Interviewer: The target is a Crp/Fnr family transcriptional regulator from Chitinophagaceae.

Target sequence: MNNDKDYIKTLLSEHFPFFDNTVKDFICEHGIAEEIKAGTLILRSGKHLKYITLVADGEMKVYREGEDEGEIFLYYLEPGNACAFSLVCASKREISKVMIKAQKDSTIILVPVQAMETLMRSNKSWYRFVVETYRYRFDDLLSAFDSVVFKKLDERLEEYLQTQWQKNDGRPLELTHQQIADDLHSTREVISRLLKKMEQKGMLTIQRNAITMH

Starting nanobody, numbered sequentially along the chain: AVQLQASGGGFVQPGGSLRLSCAASGFTFSLYIMGWFRQAPGKEREFVSAINSDGDGTYYADSVKGRFTISRDNSKNTVYLQMNSLRAEDTATYYCARINVALVDDLHSLGVASVWGQGTQVTVSS

Predicted structure:
């Protein structure tokens, strides 16, 4: 047995402890470990996805190419992560919709996409990892969406509340969260979340049926 | 320890042939892309040829297409470069390399190689 299988086993045990031994042994037998220098592009948009990519050390940047030469950042991959876009079935001949570049000197483990069906069918720890990987990426997307949407809306909310505060001569605002949402063309749930964020920053105090600006 | 041992270099007249060999150890050879690079005196190291892990795909620099043939024998952990119709400009130290499969689309970059062998000298002279 050569040293690269032992190296892969060590990497998996350290950074993917949630894999059972069957998954680790399979990856050691069929996968390869590669050392990637910081700044190196490892996946280009439009290329066929041949490997499932696991990050064992370092950090990878995932982004999309914009048509106007812009780059649209999506998220980072840390040790213990997989590129969600590489978690595909081999028979689909999938092409990449993203770019991946090493942010730091990194170690990756590459598993042929042909292995996906076997791993999913036979190994509980693998399918859990796949499901959780997608779930975390959806959480990242929701966070990015919230930042874009709520940052603009929270500026509008701040302006709205300051205007109402001035009109009310600095007295507590007797506005419901639904009334504010209607005025700003939003939902009560979104407004309540934003008001809570503002309270946590010390910008206001939420009281029963009242809002006091600071 | 990962090792690549290149051999088969020598002196040859223009138009002649040589076959280079690179014996590999310390890794699962059959899973990796292997390649050849060369460096002439005073020049930068440059890509020559590469071969996929199963031997089902080969890559060549434009300067050697039709003259050089890369092959591999996974049972012997060895990659070969058959060099025919040699020219004076082929004079260089030839290095075998293990290539990162993630980087095969950028073979002109020296960063594609994860391990380098020591070189073998090829001299083409009248």
């Amino acid at each position: 047995m050569n040293n690269d299988k032992d190296y892969i086993k060590t990497l998996l045990s350290e950074h993917f402890p949630f894999f059972d031994n069957t998954v680790k042994d399979f990856i050691c037998e069929h996968g390869i470990a590669e050392e990637i220098k910081a700044g190196t592009l490892i996946l280009r948009s439009g290329k066929h996805l041949k490997y499932i990519t696991l990050v064992a050390d370092g950090e990878m940047k995932v982004y999309r190419e914009g048509e106007d030469e812009g780059e649209i950042f999506l998220y980072y991959l840390e040790p213990g992560n997989a590129c969600a876009f590489s978690l595909v079935c081999a028979s689909k001949r999938e092409i990449s919709k993203v770019m991946i570049k090493a942010q730091k000197d990194s170690t990756i483990i590459l598993v042929p996409v042909q292995a996906m069906e076997t791993l999913m069918r036979s190994n509980k720890s693998w399918y859990r990892f796949v499901v959780e990987t997608y779930r975390y990426r959806f959480d990242d997307l929701l966070s990015a969406f919230d930042s874009v949407v709520f940052k603009k809306l929270d500026e509008r909310l701040e302006e709205y509340l300051q205007t109402q505060w001035q009109k009310n001569d600095g007295r507590p605002l007797e506005l419901t969260h639904q009334q504010i949402a209607d005025d700003l063309h939003s939902t009560r749930e979104v407004i309540s979340r934003l008001l809570k964020k503002m309270e946590q920053k010390g910008m206001l105090t939420i009281q029963r049926n009242a809002i006091t600006m600071h | 320890a990962v090792q690549l041992q290149a051999s088969g270099g020598g002196f040859v007249q223009p138009g002649g042939s040589l076959r280079l060999s690179c014996a590999a150890s310390g890794f699962t050879f059959s899973l990796y892309i292997m390649g050849w690079f060369r460096q002439a005196p005073g020049k930068e190291r440059e890509f020559v040829s590469a071969i996929n892990s199963d031997g089902d795909g080969t890559y060549y620099a434009d300067s050697v297409k039709g003259r050089f043939t890369i092959s591999r024998d996974n049972s012997k952990n060895t990659v070969y470069l058959q060099m025919n119709s040699l020219r004076a400009e082929d004079t260089a130290t030839y290095y075998c390399a293990r290539i990162n499969v993630a980087l095969v689309d950028d073979l002109h970059s020296l960063g594609v190689a994860s391990v380098w062998g020591q070189g073998t000298q090829v001299t083409v002279s009248s």

Designer: All the structures and binding outcomes here are computed predictions, and none has been measured.

Interviewer: The first step is V101W, in the binder's CDR3 loop. Does this variant still hold onto the target as well as before?

Designer: No, it is predicted to hold on far less well. Binder Val101 rests against target Ile32 and Tyr51, and its backbone hydrogen-bonds to target Glu34. With tryptophan, no reliable binding arrangement emerges, which suggests the large ring doesn't fit this hydrophobic patch.

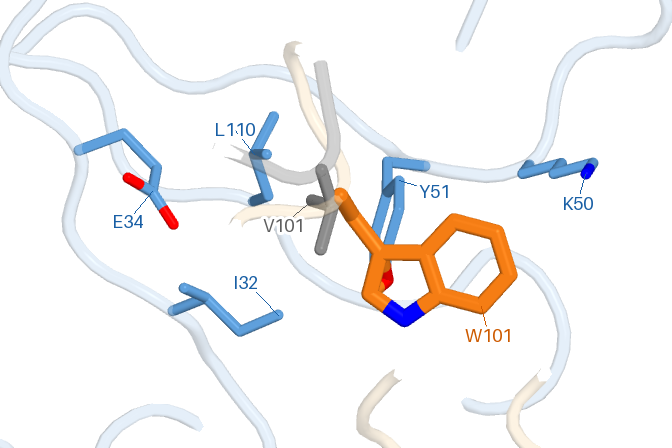
V101W near target Ile32, Glu34 and Tyr51, with the old side chain gray, the new one orange and target residues blue. The close-ups each come from a single predicted structure, whose polar contacts are dashed; the text goes by what most predictions agree on, which may be fewer bonds.

Interviewer: Are L31F and A102R together tolerated without loss of affinity?

Designer: No, predicted affinity falls sharply. Binder Leu31 touches target Ile32, while binder Ala102 meets target Ile42 and hydrogen-bonds through its backbone to target Glu34. The variant can't be placed with confidence. Both replacements are bulkier, so either could crowd the interface.

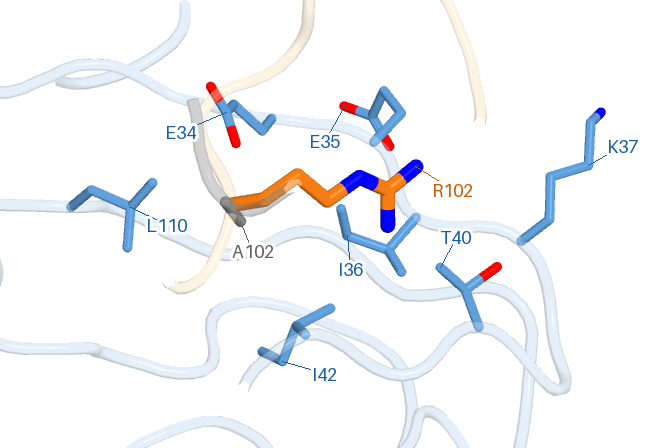
A102R, with the variant laid onto the earlier design's pose, near target Glu34, Ile36 and Ile42.

Interviewer: Should Y32I with V101Y be considered a gain-of-binding variant?

Designer: No, it loses much of its predicted binding. Binder Tyr32 and Val101 both lean on target Ile32 beforehand, and the variant's position is uncertain. Shrinking one side chain and enlarging the other may spoil that shared packing, but their effects can't be separated.

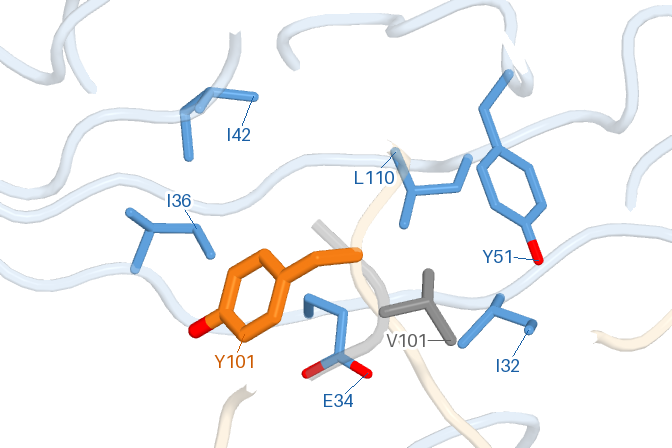
V101Y near target Ile32, Glu34, Tyr51 and Leu110.

Interviewer: Does the L103K variant hold on as well as the running best?

Designer: No, its modelled hold is far weaker. Binder Leu103 lies against target Thr40 and Ile42, and the lysine variant has no dependable pose. A charged side chain is probably a poor partner for this largely nonpolar surface.

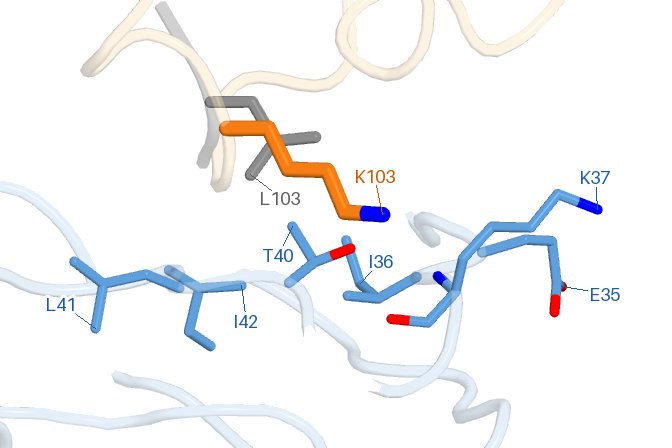
L103K, with the variant laid onto the earlier design's pose, near target Thr40 and Ile42.

Interviewer: Is A102Y tolerated without loss of affinity?

Designer: No, a large loss is predicted. Alanine offers target Ile42 just a methyl group, and with tyrosine the complex becomes too uncertain to read contacts from. I infer that the loop needs a small residue here to sit properly.

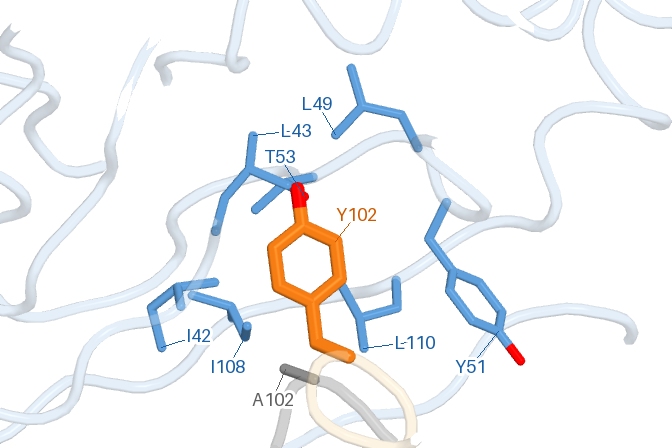
A102Y near target Ile42, Tyr51, Ile108 and Leu110.

Interviewer: Do T28K and V101Y together gain binding?

Designer: No, computed binding is far worse. Binder Thr28 hydrogen-bonds to target Asp4 through both side chain and backbone, and the variant finds no convincing placement. Lysine could in principle pair with that aspartate, but the threonine hydroxyl is gone and binder position 101 again carries a ring. Either swap could be responsible.

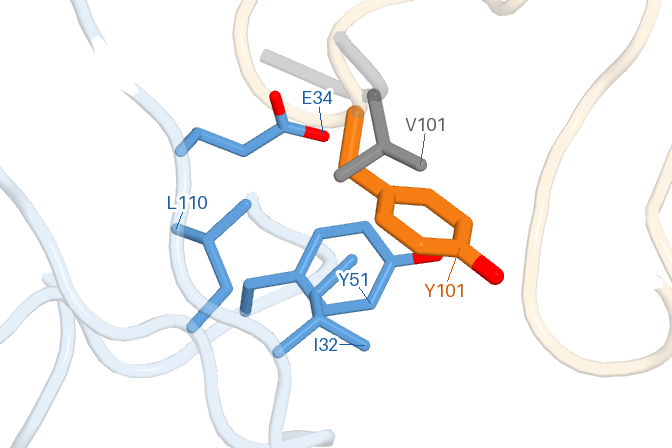
V101Y beside target Ile32, Glu34, Tyr51 and Leu110.

Interviewer: Does the L103N variant keep its hold on the target?

Designer: No, it is predicted to hold on less well, and its pose is unresolved. Asparagine is close to leucine in size but polar. Taken with lysine, this suggests that target Thr40 and Ile42 prefer a hydrophobic partner. The starting design remains the running best.

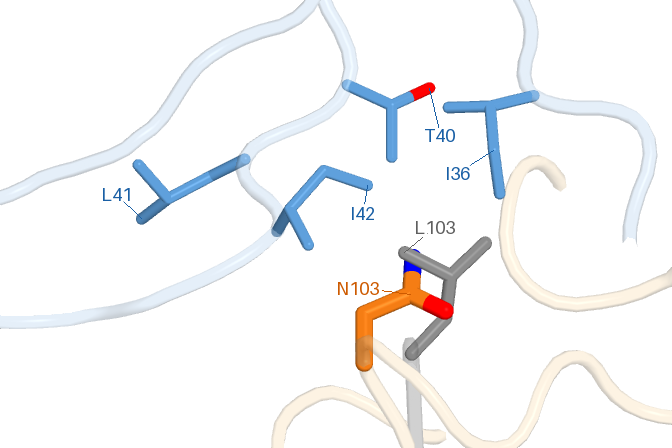
L103N near target Ile36, Thr40, Leu41 and Ile42.

Interviewer: Is D105Y tolerated without loss of affinity?

Designer: Yes, with predicted affinity about unchanged. Binder Asp105 touches target Lys47. Tyrosine instead lies against target Leu41, Ile42 and Arg44 and hydrogen-bonds to the backbone of that leucine, while binder Val101 reaches target Leu110. The added contacts bring no clear advantage, and the swap isn't kept.

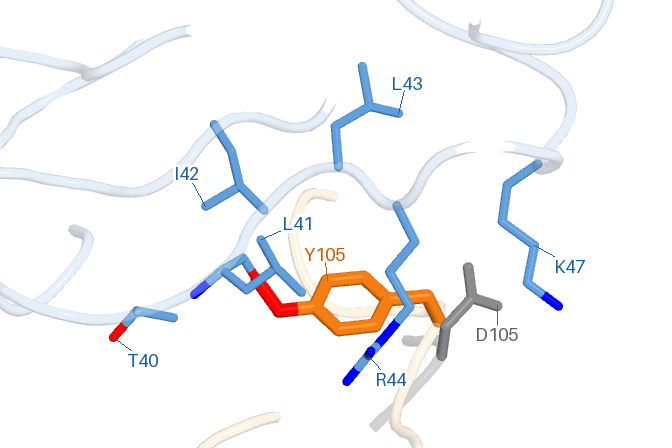
D105Y near target Leu41, Ile42, Arg44 and Lys47.

Interviewer: Should Y32R, in CDR1, be considered a gain-of-binding variant?

Designer: Yes, the predicted gain is large. Binder Tyr32 simply rests on target Ile32. Arginine keeps that contact, forms salt bridges with target Asp4 and Glu34, and hydrogen-bonds to the backbone of target Ala33. Its long stem and positive tip seem well matched to a hydrophobic spot flanked by acids. Binder Leu31 also picks up target His30, and binder Val101 picks up target Leu110. This becomes the running best.

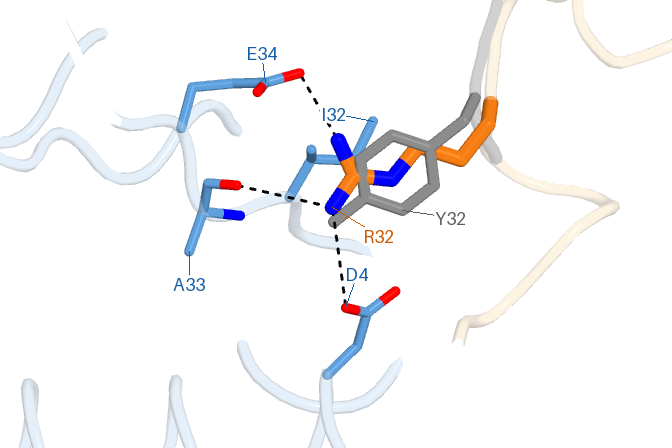
Y32R among target Asp4, Ile32, Ala33 and Glu34.

Interviewer: With D106G added, does the binder hold on as well as before?

Designer: No, it is expected to hold on less well. In the running best, binder Asp106 forms a salt bridge with target Arg44, whereas glycine makes no lasting contact. Binder Ala102 regains a backbone hydrogen bond to target Glu34, but that apparently can't offset the missing charge pair or a possibly looser CDR3.

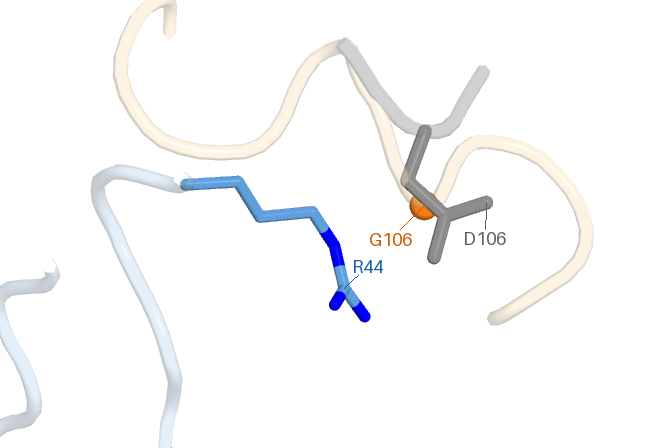
D106G beside target Arg44.

Interviewer: Are I33V in CDR1 and N52E in CDR2 tolerated together?

Designer: Yes, and predicted affinity even improves. Binder Asn52 has no stable partner on the target, but glutamate forms a salt bridge with target Lys50. Binder position 33 makes no steady contact as either isoleucine or valine. The charge pair is a plausible explanation, though neither swap is seen alone. Both enter the running best.

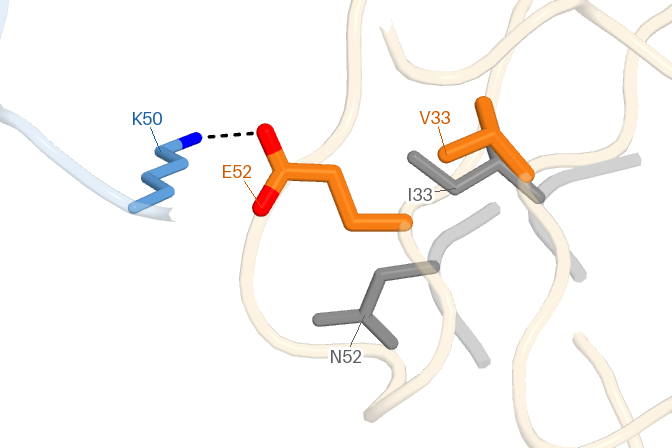
N52E and I33V, with target Lys50.

Interviewer: Does N100H, in CDR3, count as a gain of binding?

Designer: No, modelled binding drops steeply. Binder Asn100 sits against target Glu34 and hydrogen-bonds to the backbone of target Glu35. Histidine touches and hydrogen-bonds to that Glu34 but gives up the backbone bond. Binder Val101 also loses its packing against target Glu34, and binder Asp106 its salt bridge to target Arg44, so the ring may displace the loop.

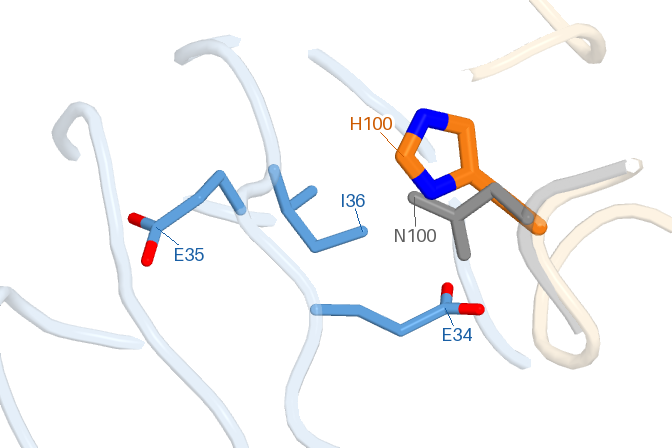
N100H near target Glu34, Glu35 and Ile36.

Interviewer: Does the G57T variant, changed in CDR2, hold on as well as before?

Designer: Yes, and it is predicted to hold on even better. Neither glycine nor threonine consistently touches the target, so the contacts don't explain the gain. Threonine might stiffen the loop, but that is conjecture. The swap joins the running best.

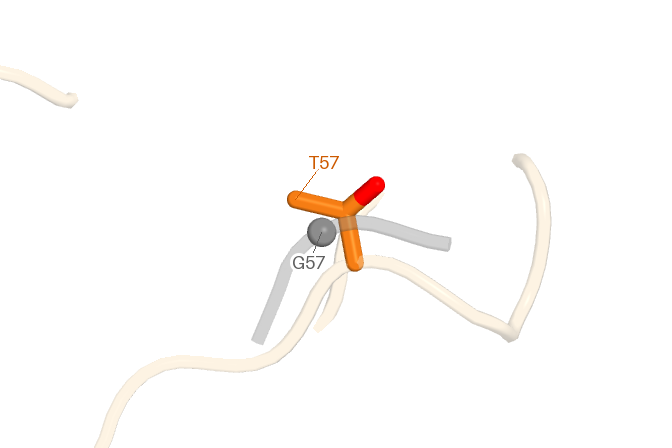
G57T, with no target residue close enough to be drawn.

Interviewer: Is A113V tolerated without loss of affinity?

Designer: Yes, computed affinity stays about the same. This CDR3 position has no persistent target contact before or after, which may be why a little extra bulk is harmless. The running best keeps alanine.

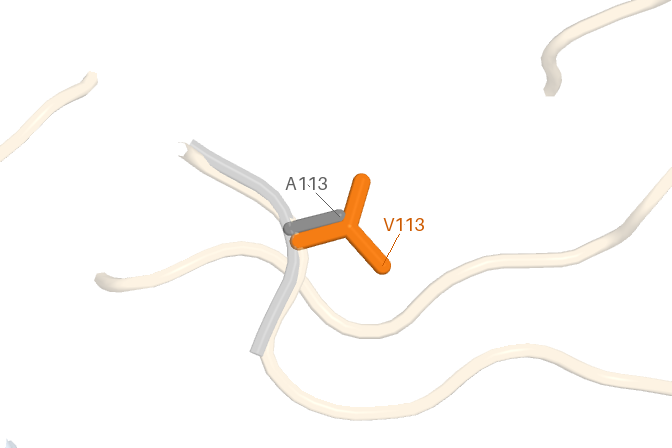
A113V, with no target residue near enough to show.

Interviewer: Should L31I with A102Q be considered a gain-of-binding variant?

Designer: No, it is predicted to bind far more weakly. Binder Leu31 touches target His30 and Ile32, and isoleucine keeps only the latter. Binder Gln102 meets target Leu110 in place of Ile42. Binder Asn100 loses its bond to the target Glu35 backbone, and binder Val101 its packing against target Glu34 and Leu110. CDR3 seems to shift, though I can't assign the loss to one swap.

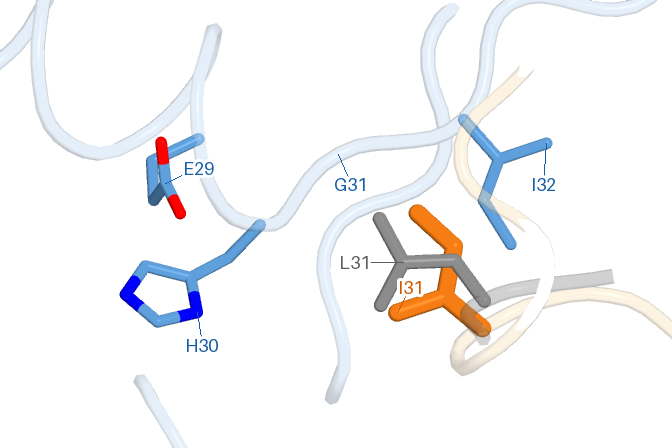
L31I near target Glu29, His30, Gly31 and Ile32.

Interviewer: Does the H108D variant still hold onto the target as well?

Designer: Yes, about as well in the predictions. Neither histidine nor aspartate at this CDR3 position steadily engages the target, so the new charge appears to have no partner there. The swap isn't carried forward.

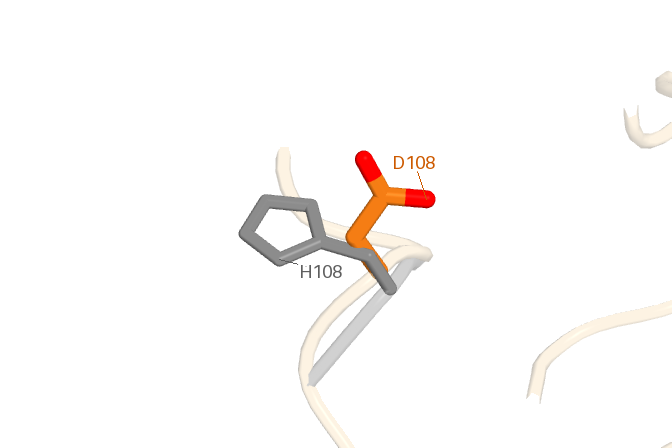
H108D, with no target residue within drawing range.

Interviewer: Is A102F tolerated without loss of affinity?

Designer: No, predicted affinity is far lower. Where alanine touches only target Ile42, phenylalanine also reaches target Glu34, Ile36, Ile108 and Leu110. Binder Gly26 gains a backbone hydrogen bond with target Asn3, and binder Leu31 meets target Gly31. But binder Val101 loses target Tyr51 and Leu110, and binder Leu103 loses target Thr40. The ring seems to win its contacts by unseating its neighbours.

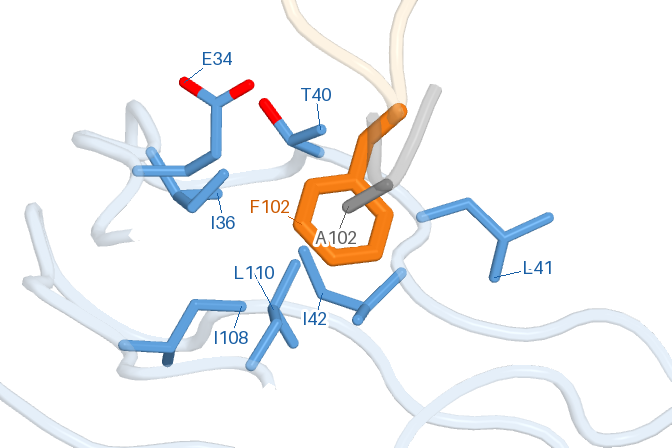
A102F among target Glu34, Ile36, Ile42, Ile108 and Leu110.

Interviewer: Which design comes out best overall?

Designer: The one carrying Y32R, I33V, N52E and G57T. Its interface is modelled with confidence, and it is predicted to bind far better than the start.

Final sequence: AVQLQASGGGFVQPGGSLRLSCAASGFTFSLRVMGWFRQAPGKEREFVSAIESDGDTTYYADSVKGRFTISRDNSKNTVYLQMNSLRAEDTATYYCARINVALVDDLHSLGVASVWGQGTQVTVSS

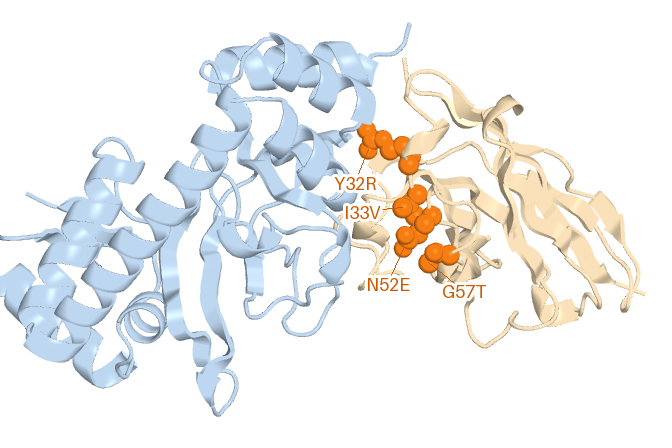
The whole final complex, with the target pale blue, the binder pale orange and the side chains that differ from the start as orange spheres.

Interviewer: So what does this target want from a binder?

Designer: The predictions favor a compact hydrophobic stretch in CDR3. Binder Val101 fits against target Ile32, Tyr51 and Leu110, a small Ala102 against target Ile42, and a nonpolar Leu103 against target Thr40 and Ile42. Beside them, binder Asn100 hydrogen-bonds to the target backbone. In CDR1, Thr28 supplies hydrogen bonds and Leu31 packing, though neither is varied alone.

Around that core, they favor complementary charges: binder Arg32 with target Asp4 and Glu34, binder Asp106 with target Arg44, and possibly binder Glu52 with target Lys50, a pairing seen only alongside I33V. Threonine is favored over glycine at binder position 57, while positions 105, 108 and 113 accept the swaps tried.

They argue against large rings at binder positions 101 and 102, histidine at 100, polar or charged side chains at 103, and removing the acid at 106. Above all, they favor added contacts that leave the existing CDR3 fit intact.